# Fitting an antibody to a charged face of an XRE-family regulator

A protein surface rich in lysine and arginine poses a chemical problem: its charged groups are well solvated, so a binder must repay the water it displaces while also fitting the aromatic rings among them. The target here, an XRE-family transcriptional regulator or one domain of it, presented such a surface to an antibody Fv. All structures and changes in binding came from computer prediction, and none was measured at the bench.

Target sequence: MLDNRLVAPYFPPCHYLAMAGKSFRDRVLAEIKERNISKADLSRRSGVPYHAIDKFLKREGASTNADNARALANVLGLSVDDDQAYEELRELFYQLDEEQRKFLIASVRGLVG

Starting design: VH: EVQLVESGGGLIQPGGSLRLSCAASGLTLSDSAISWVRQAPGKGLEWVSVIFDSGSTDYADSVKGRFTISRDNSKNTLYLQMNSLRAEDTAVYYCARSGYDNESWGQGTLVTVSS VL: DIQMTQSPSSLSASVGDRVTITCQASQDISNYLNWYQQKPGKAPKLLIYDSDELQTGVPSRFSGSGSGTDFTFTISSLQPEDIATYYCQQGLNFRLTFGQGTRLEIK

Predicted structure:
């Protein structure tokens, strides 16, 4: 399929902005709800024990260990990093084509400079 | 308050069938994995079966093919259909929700299989 | 299935004693090991999960340790109300397997 989403520098998708500033736990909850993924299926695909996923998702503010977080993130296509500005930048970067990425990197280098 | 209440136990002859129920209140059964665990008189705990939030199931080898776990979400009730009962199935049967700080067990219901 | 071997099968100790129960898994279960207390005529009660995490409301005299295949449950100072049977249980998968139990009595 030819995909025009690579012209995205004009504006980000709405769901991307809605998830900005959310914790990793909240992003996992939103993702499984949106994709209709059960905790059992997430456990099977990630290798994380079902009870560990259940404990993590049932409590507001809960965290999980780094290995489990990485495994869940890999299955869901999420970042474990809670730095919201970095996450937003990362998602926008992947929507750019090669020339747009070169321009962005050059601009950021100028700011750091 | 979370409660799990088992019922349906009783005396049955070998080869017979029995259906256990576990009525839940204060929790939604379809949000968790719920298990049946049994304990023969004077013996330890033995896992029997689980039903996951997805509806998928698993069974201990000792009961596979004879027992069927199911859930009625509209009644918030778990069932264990036990067929071809044997003397070694004699036990107190518990339903249990695993969830660490939300772990809950029922009081148990006694099943006695004897001629 | 994952076999859980618990030791000792019974234990008698005095009030105030340090009590230790061990549990060995037939394969590496990381830290996914739980400890239960069961008093006569009652359902099991979860005391410790994930090897060393104390369940809410459980007294601090109870503790656990270990990872991999070898796990230890400890009561630092035995109390009269601790008379019970204790079980370890692997939590790596939902085919729950329990140790044989340790019956604890007060001298």

Numbering is sequential along each chain rather than by an antibody convention. At the start, heavy-chain Ala33, Phe52 and Asp53 and light-chain Phe94 surrounded target Tyr50, while heavy-chain Asp101 and light-chain Asp50 paired with target Arg59 and Lys55, respectively. Each trial edited the incumbent, the best design up to that point, and was compared with it.

## Trial 1: heavy-chain D53L and Y100M

Heavy-chain D53L with Y100M ranked worse, and the starting design stayed. Asp53, in CDR-H2, had hydrogen-bonded to target Tyr50, and Tyr100, in CDR-H3, to target His51. Neither hydrophobic replacement could be expected to keep those bonds, but the variant's pose was too uncertain to show new contacts.

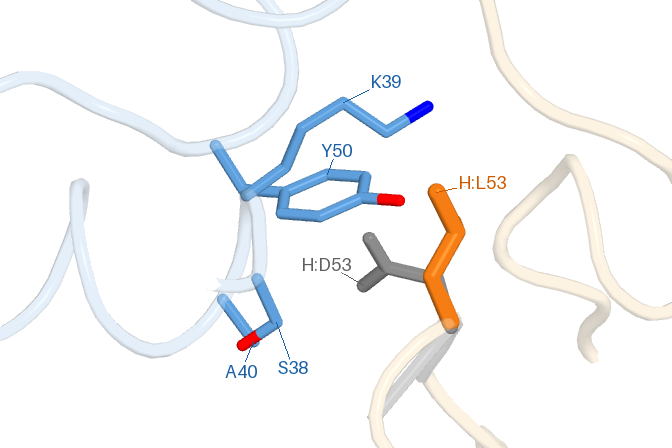
Heavy-chain D53L overlaid on the earlier pose near target Lys39 and Tyr50, with the old side chain gray, the new one orange and target residues blue. Throughout, dashed lines are the polar contacts of just the one model drawn; the text goes by what most predictions agree on, which may be fewer bonds.

## Trial 2: heavy-chain D53N and Y100F, light-chain L92I

Heavy-chain D53N and Y100F with light-chain L92I lowered predicted affinity and were dropped. The heavy-chain edits removed a charge beside target Lys39 and a hydroxyl from the ring against target His51; Leu92 had only grazed the target. No reliable pose emerged to show which change mattered.

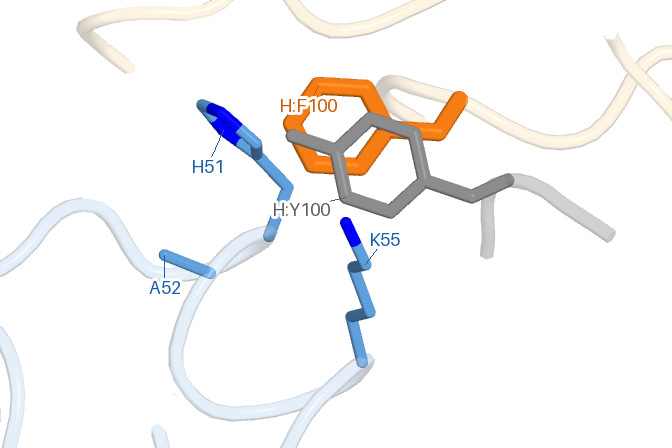
Heavy-chain Y100F overlaid on the earlier pose near target His51 and Lys55.

## Trial 3: heavy-chain D53E, light-chain Y32L and Y49H

Heavy-chain D53E with light-chain Y32L and Y49H ranked below the incumbent, which was retained. The variant could not be placed with confidence. Glutamate preserved the charge, and framework Tyr49 had hardly met the target. Tyr32 of CDR-L1, however, had packed against target Pro49 and His51 and hydrogen-bonded to Asn68, making its loss a plausible cause.

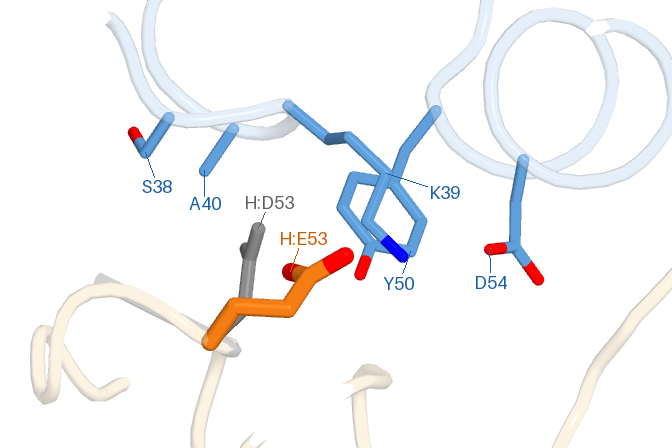
Heavy-chain D53E overlaid on the earlier pose near target Lys39 and Tyr50.

## Trial 4: heavy-chain S54D, G99R and Y100G

With heavy-chain S54D, G99R and Y100G, predicted affinity was higher, and all three edits were carried forward. Two marginal positions acquired partners. Heavy-chain Asp54 hydrogen-bonded to target Ser38 and formed a salt bridge with Arg44, which also gained a hydrogen bond from heavy-chain Ser56. Heavy-chain Arg99 paired with target Asp54, though it lay near the like charge of target Lys58.

Gly100 gave up the tyrosine's contacts with target His51 and Lys55. The new charge pairs probably outweighed that loss, but no single edit could be credited.

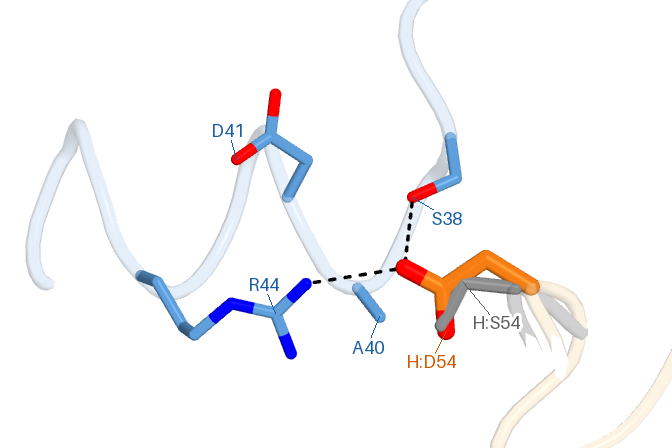
Heavy-chain S54D with target Ser38, Asp41 and Arg44.

## Trial 5: heavy-chain D31Q, light-chain Y49G

Heavy-chain D31Q and light-chain Y49G left the ranking about the same and were not kept. Position 31, in CDR-H1, bonded to target Lys39 through its backbone, which glutamine did equally well. Gly49 lost a faint contact with target Lys55, while light-chain Glu53 gained a salt bridge to that lysine and light-chain Asp50 a hydrogen bond to target His51.

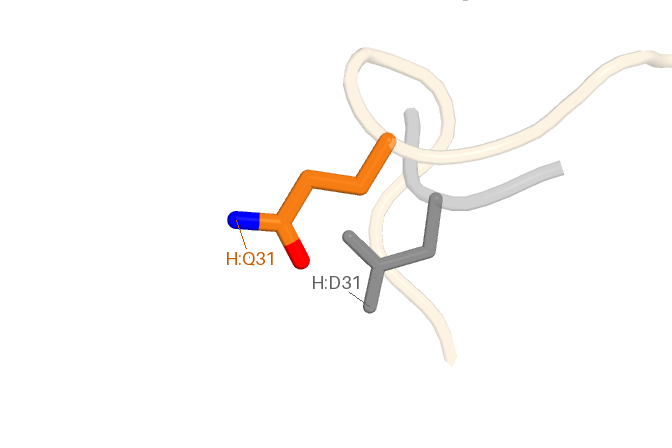
Heavy-chain D31Q, with no target residue close enough to draw.

## Trial 6: heavy-chain D53E, light-chain L92I

Heavy-chain D53E with light-chain L92I ranked better and became the incumbent. Like the aspartate, Glu53 hydrogen-bonded to target Tyr50 and to the backbone of Lys39 and Ala40, whose amide groups suit a carboxylate. Ile92 still only brushed target Pro49, so the edited residues' contacts did not explain the gain.

Elsewhere, heavy-chain Asp101 gained a salt bridge to target Lys58, and heavy-chain Arg99 exchanged its proximity to Lys58 for proximity to Lys39.

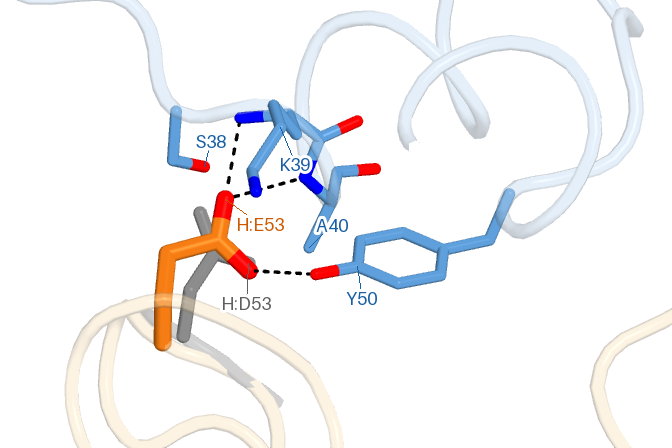
Heavy-chain D53E with target Lys39, Ala40 and Tyr50.

## Trial 7: heavy-chain S56A and R99N, light-chain D50E

Predicted affinity fell with heavy-chain S56A and R99N and light-chain D50E, so the incumbent stood. Ala56 lacked the hydroxyl that had bonded to target Arg44, and the short, neutral Asn99 lost the salt bridge to target Asp54. Light-chain Glu50 still paired with target Lys55, which made the heavy-chain losses the likelier explanation.

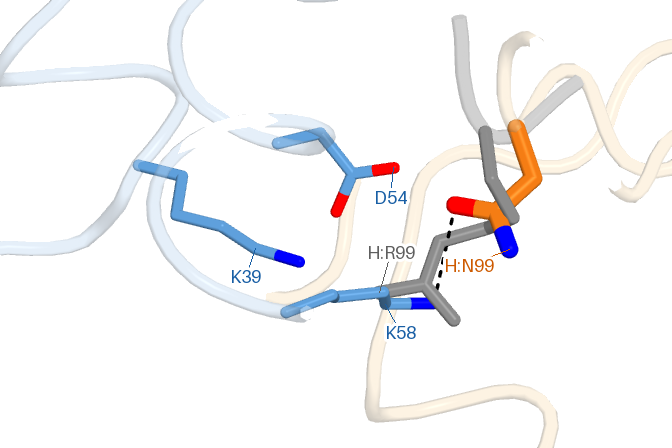
Heavy-chain R99N with target Lys39, Asp54 and Lys58.

## Trial 8: heavy-chain E53W and S98H, light-chain Y32W

Heavy-chain E53W and S98H with light-chain Y32W ranked far worse and were discarded. Each enlarged a residue already in contact: Glu53 at target Lys39 and Tyr50, Ser98 at His51, and Tyr32 at Pro49, Ala52 and Asn68. Crowding and lost hydrogen bonds were likely, although no dependable pose confirmed this.

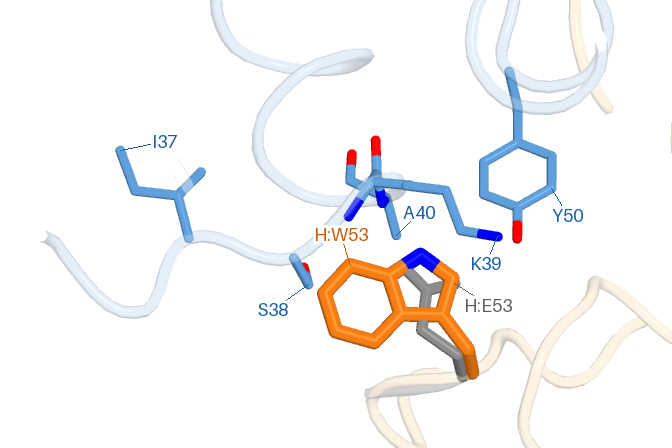
Heavy-chain E53W overlaid on the earlier pose near target Lys39, Ala40 and Tyr50.

## Trial 9: heavy-chain D31Q, E53W and G100W

Heavy-chain D31Q, E53W and G100W gave much lower predicted affinity, leaving the incumbent in place. The pose was unresolved. Since D31Q had been tolerated earlier, suspicion fell on the tryptophans: one replaced the carboxylate bonded to the target backbone, and the other added bulk near target His51 and Lys55.

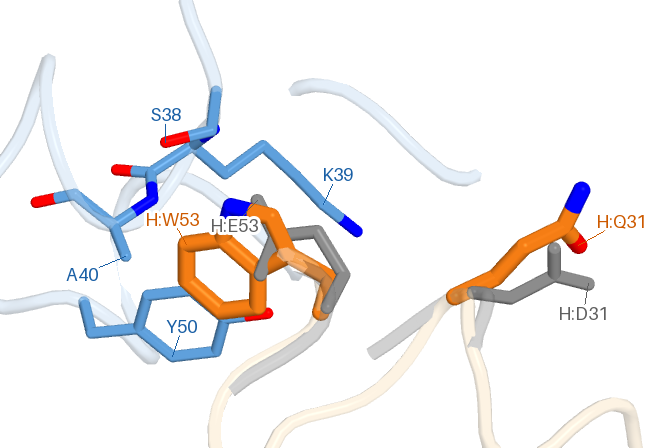
Heavy-chain E53W and D31Q overlaid on the earlier pose near target Lys39 and Tyr50.

## Trial 10: heavy-chain E53D, light-chain G91V

Heavy-chain E53D with light-chain G91V ranked roughly level with the incumbent and was not adopted. Asp53 kept the glutamate's hydrogen bonds, while Val91, in CDR-L3, lightly touched target Pro49 and His51. Either acid therefore appeared able to serve at heavy-chain position 53.

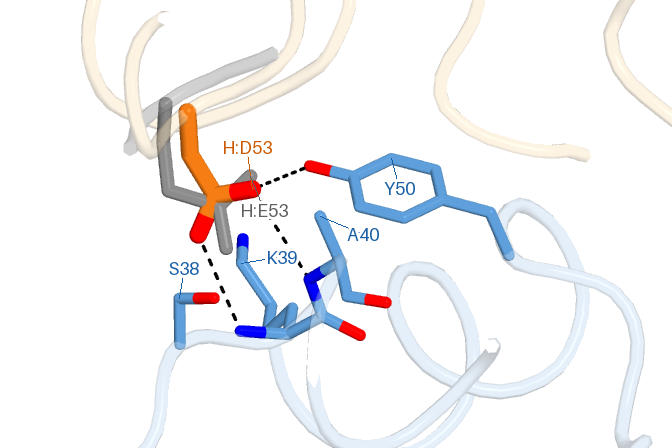
Heavy-chain E53D with target Lys39, Ala40 and Tyr50.

## Trial 11: heavy-chain D31W, A33M and S56Y

The combination of heavy-chain D31W, A33M and S56Y ranked far worse and was set aside. Ala33 had sat close enough to target Tyr50 to bond through its backbone, and Ser56 had bonded to target Arg44. Larger side chains may have prevented such close approaches, but the modelled placement was too doubtful to tell.

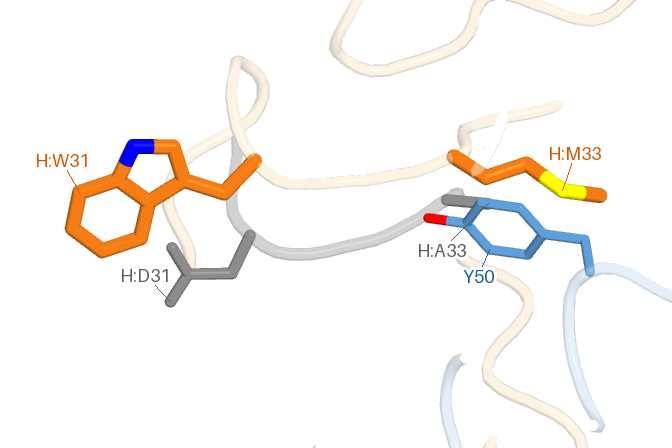
Heavy-chain A33M and D31W with target Tyr50.

## Trial 12: heavy-chain G100Y, light-chain I92K

Heavy-chain G100Y and light-chain I92K reduced predicted affinity and were not retained. The restored tyrosine packed against target Lys55 and Arg59 without regaining its bond to His51. Heavy-chain Asp101 lost its contacts with those same two residues, and heavy-chain Arg99 again approached target Lys58. The ring may have displaced better interactions, though Lys92, just touching target Pro49, also brought positive charge toward a basic surface.

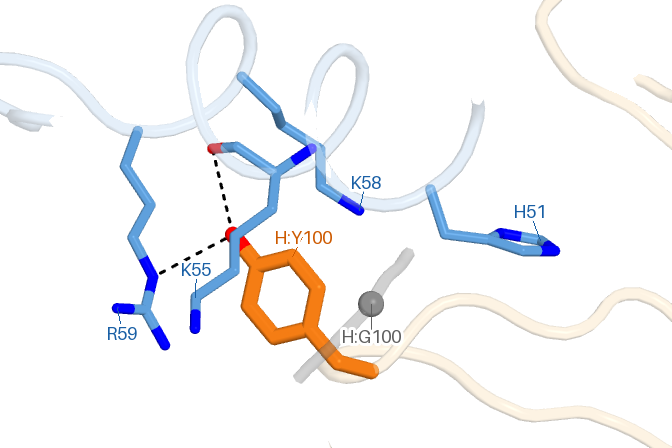
Heavy-chain G100Y with target His51, Lys55, Lys58 and Arg59.

## Trial 13: heavy-chain F52L and R99S, light-chain D50K

For heavy-chain F52L and R99S with light-chain D50K, predicted affinity was far lower; the incumbent remained. The edits removed a ring from target Ala40 and Tyr50, removed the partner of target Asp54, and put a lysine where an acid had paired with target Lys55. Any of these could have contributed, and no credible pose distinguished them.

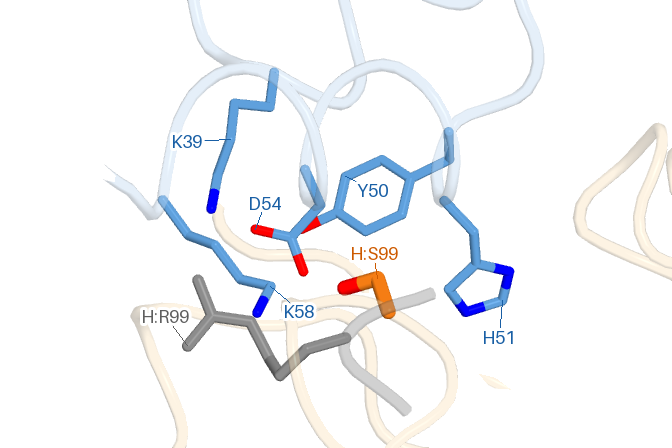
Heavy-chain R99S overlaid on the earlier pose near target Lys39, Asp54 and Lys58.

## Trial 14: heavy-chain D58Q, light-chain I92Y and F94E

Heavy-chain D58Q with light-chain I92Y and F94E ranked better, and the three edits entered the incumbent. In CDR-L3, Phe94 had packed against target Ser43, Arg44 and Tyr50; Glu94 instead formed a salt bridge with Arg44. Heavy-chain position 58 made no lasting contact before or after, and Tyr92 only skimmed target Pro49. A second acid at the arginine's guanidinium group was thus the most plausible source of the gain, though it was not tested alone.

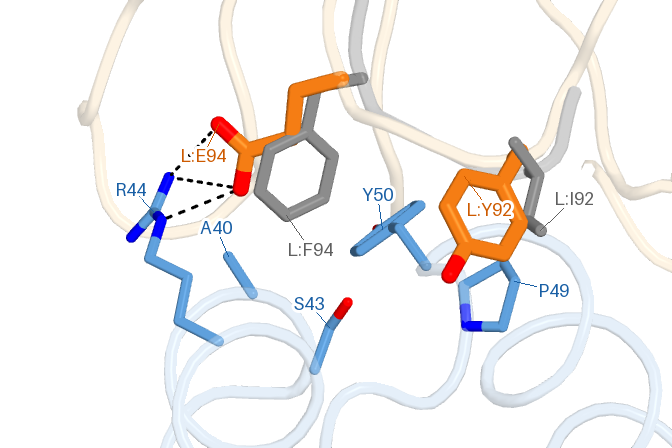
Light-chain F94E and I92Y with target Arg44, Pro49 and Tyr50.

## Trial 15: heavy-chain R99W, light-chain Y32I and G91V

Heavy-chain R99W with light-chain Y32I and G91V ranked far below the incumbent and was rejected. Trp99 packed against target Tyr50 and His51, Ile32 against Pro49 and His51, and Val91 against His51. However, the salt bridge to target Asp54 and the hydrogen bond to target Asn68 were gone. Added hydrophobic contact apparently could not replace them.

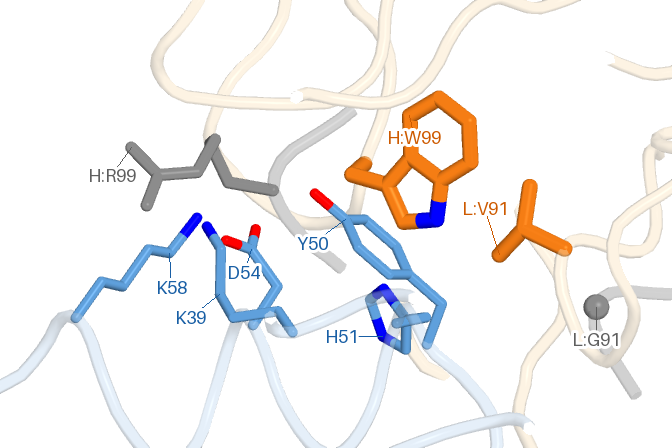
Heavy-chain R99W and light-chain G91V with target Tyr50, His51 and Asp54.

## Trial 16: heavy-chain S32F and E53F, light-chain Y32V

Predicted affinity dropped steeply with heavy-chain S32F and E53F and light-chain Y32V, and none was kept. Phe32 added bulk where serine had just reached target Lys39, Tyr50 and Asp54. The side chains of Phe53 and Val32 could not reproduce their predecessors' hydrogen bonds. These remained inferred causes, as the pose was unreliable.

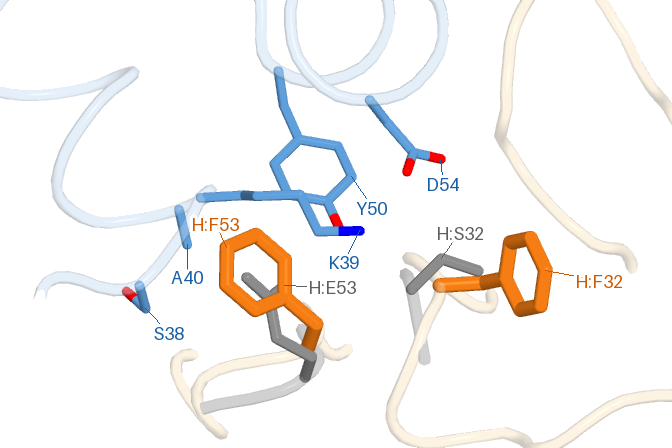
Heavy-chain E53F and S32F overlaid on the earlier pose near target Lys39, Tyr50 and Asp54.

## Trial 17: heavy-chain D31G and F52Q, light-chain Y92F

Heavy-chain D31G and F52Q with light-chain Y92F ranked much worse, and the incumbent held. No trustworthy pose was obtained. Position 31 had bonded through its backbone and Tyr92 was peripheral, so losing the Phe52 ring against target Ala40 and Tyr50 seemed the likeliest cause, although glycine might also have loosened CDR-H1.

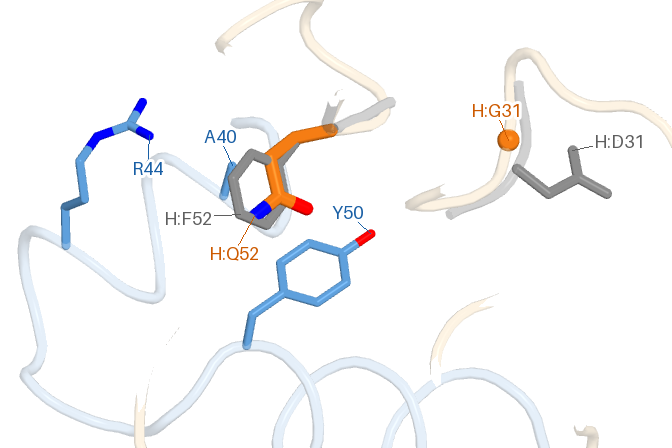
Heavy-chain F52Q and D31G with target Ala40, Arg44 and Tyr50.

## What the target wants from a binder

The best design came from trial 14 and ranked far better than the start, with a confidently predicted interface. It carried heavy-chain D53E, S54D, D58Q, G99R and Y100G and light-chain L92Y and F94E.

Final design: VH: EVQLVESGGGLIQPGGSLRLSCAASGLTLSDSAISWVRQAPGKGLEWVSVIFEDGSTQYADSVKGRFTISRDNSKNTLYLQMNSLRAEDTAVYYCARSRGDNESWGQGTLVTVSS VL: DIQMTQSPSSLSASVGDRVTITCQASQDISNYLNWYQQKPGKAPKLLIYDSDELQTGVPSRFSGSGSGTDFTFTISSLQPEDIATYYCQQGYNERLTFGQGTRLEIK

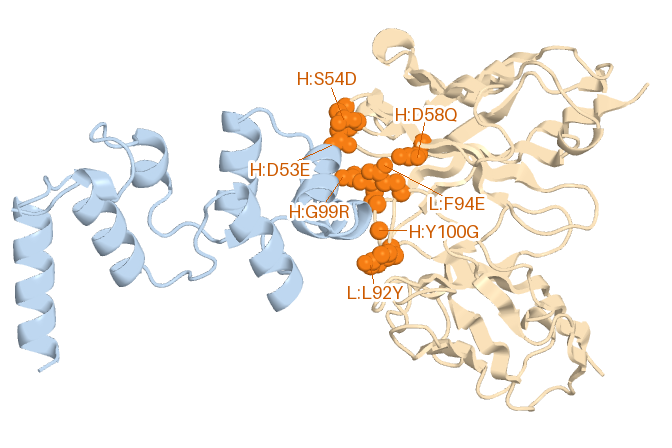
The final complex, with the target pale blue, the binder pale orange and side chains that differ from the start as orange spheres.

The predictions favored matched charges around a compact aromatic contact. Target Tyr50 was best served by a small heavy-chain Ala33, an aromatic Phe52 and an acid at position 53, which also bonded to the backbone of target Lys39 and Ala40. Target Arg44 drew two carboxylates, heavy-chain Asp54 and light-chain Glu94, plus the hydroxyl of heavy-chain Ser56.

Target Lys55 and Lys58 were met by light-chain Asp50 and heavy-chain Asp101, while target Asp54 called for the long, positive heavy-chain Arg99. Light-chain Tyr32 supplied both a ring for target Pro49 and a hydrogen bond for Asn68.

The predictions disfavored variants that exchanged these polar partners for hydrophobic groups, enlarged small heavy-chain residues such as Ala33, Ser98 and Gly100, or added lysine opposite the basic surface. Because every trial combined edits, these preferences were firmer as a pattern than at any one position.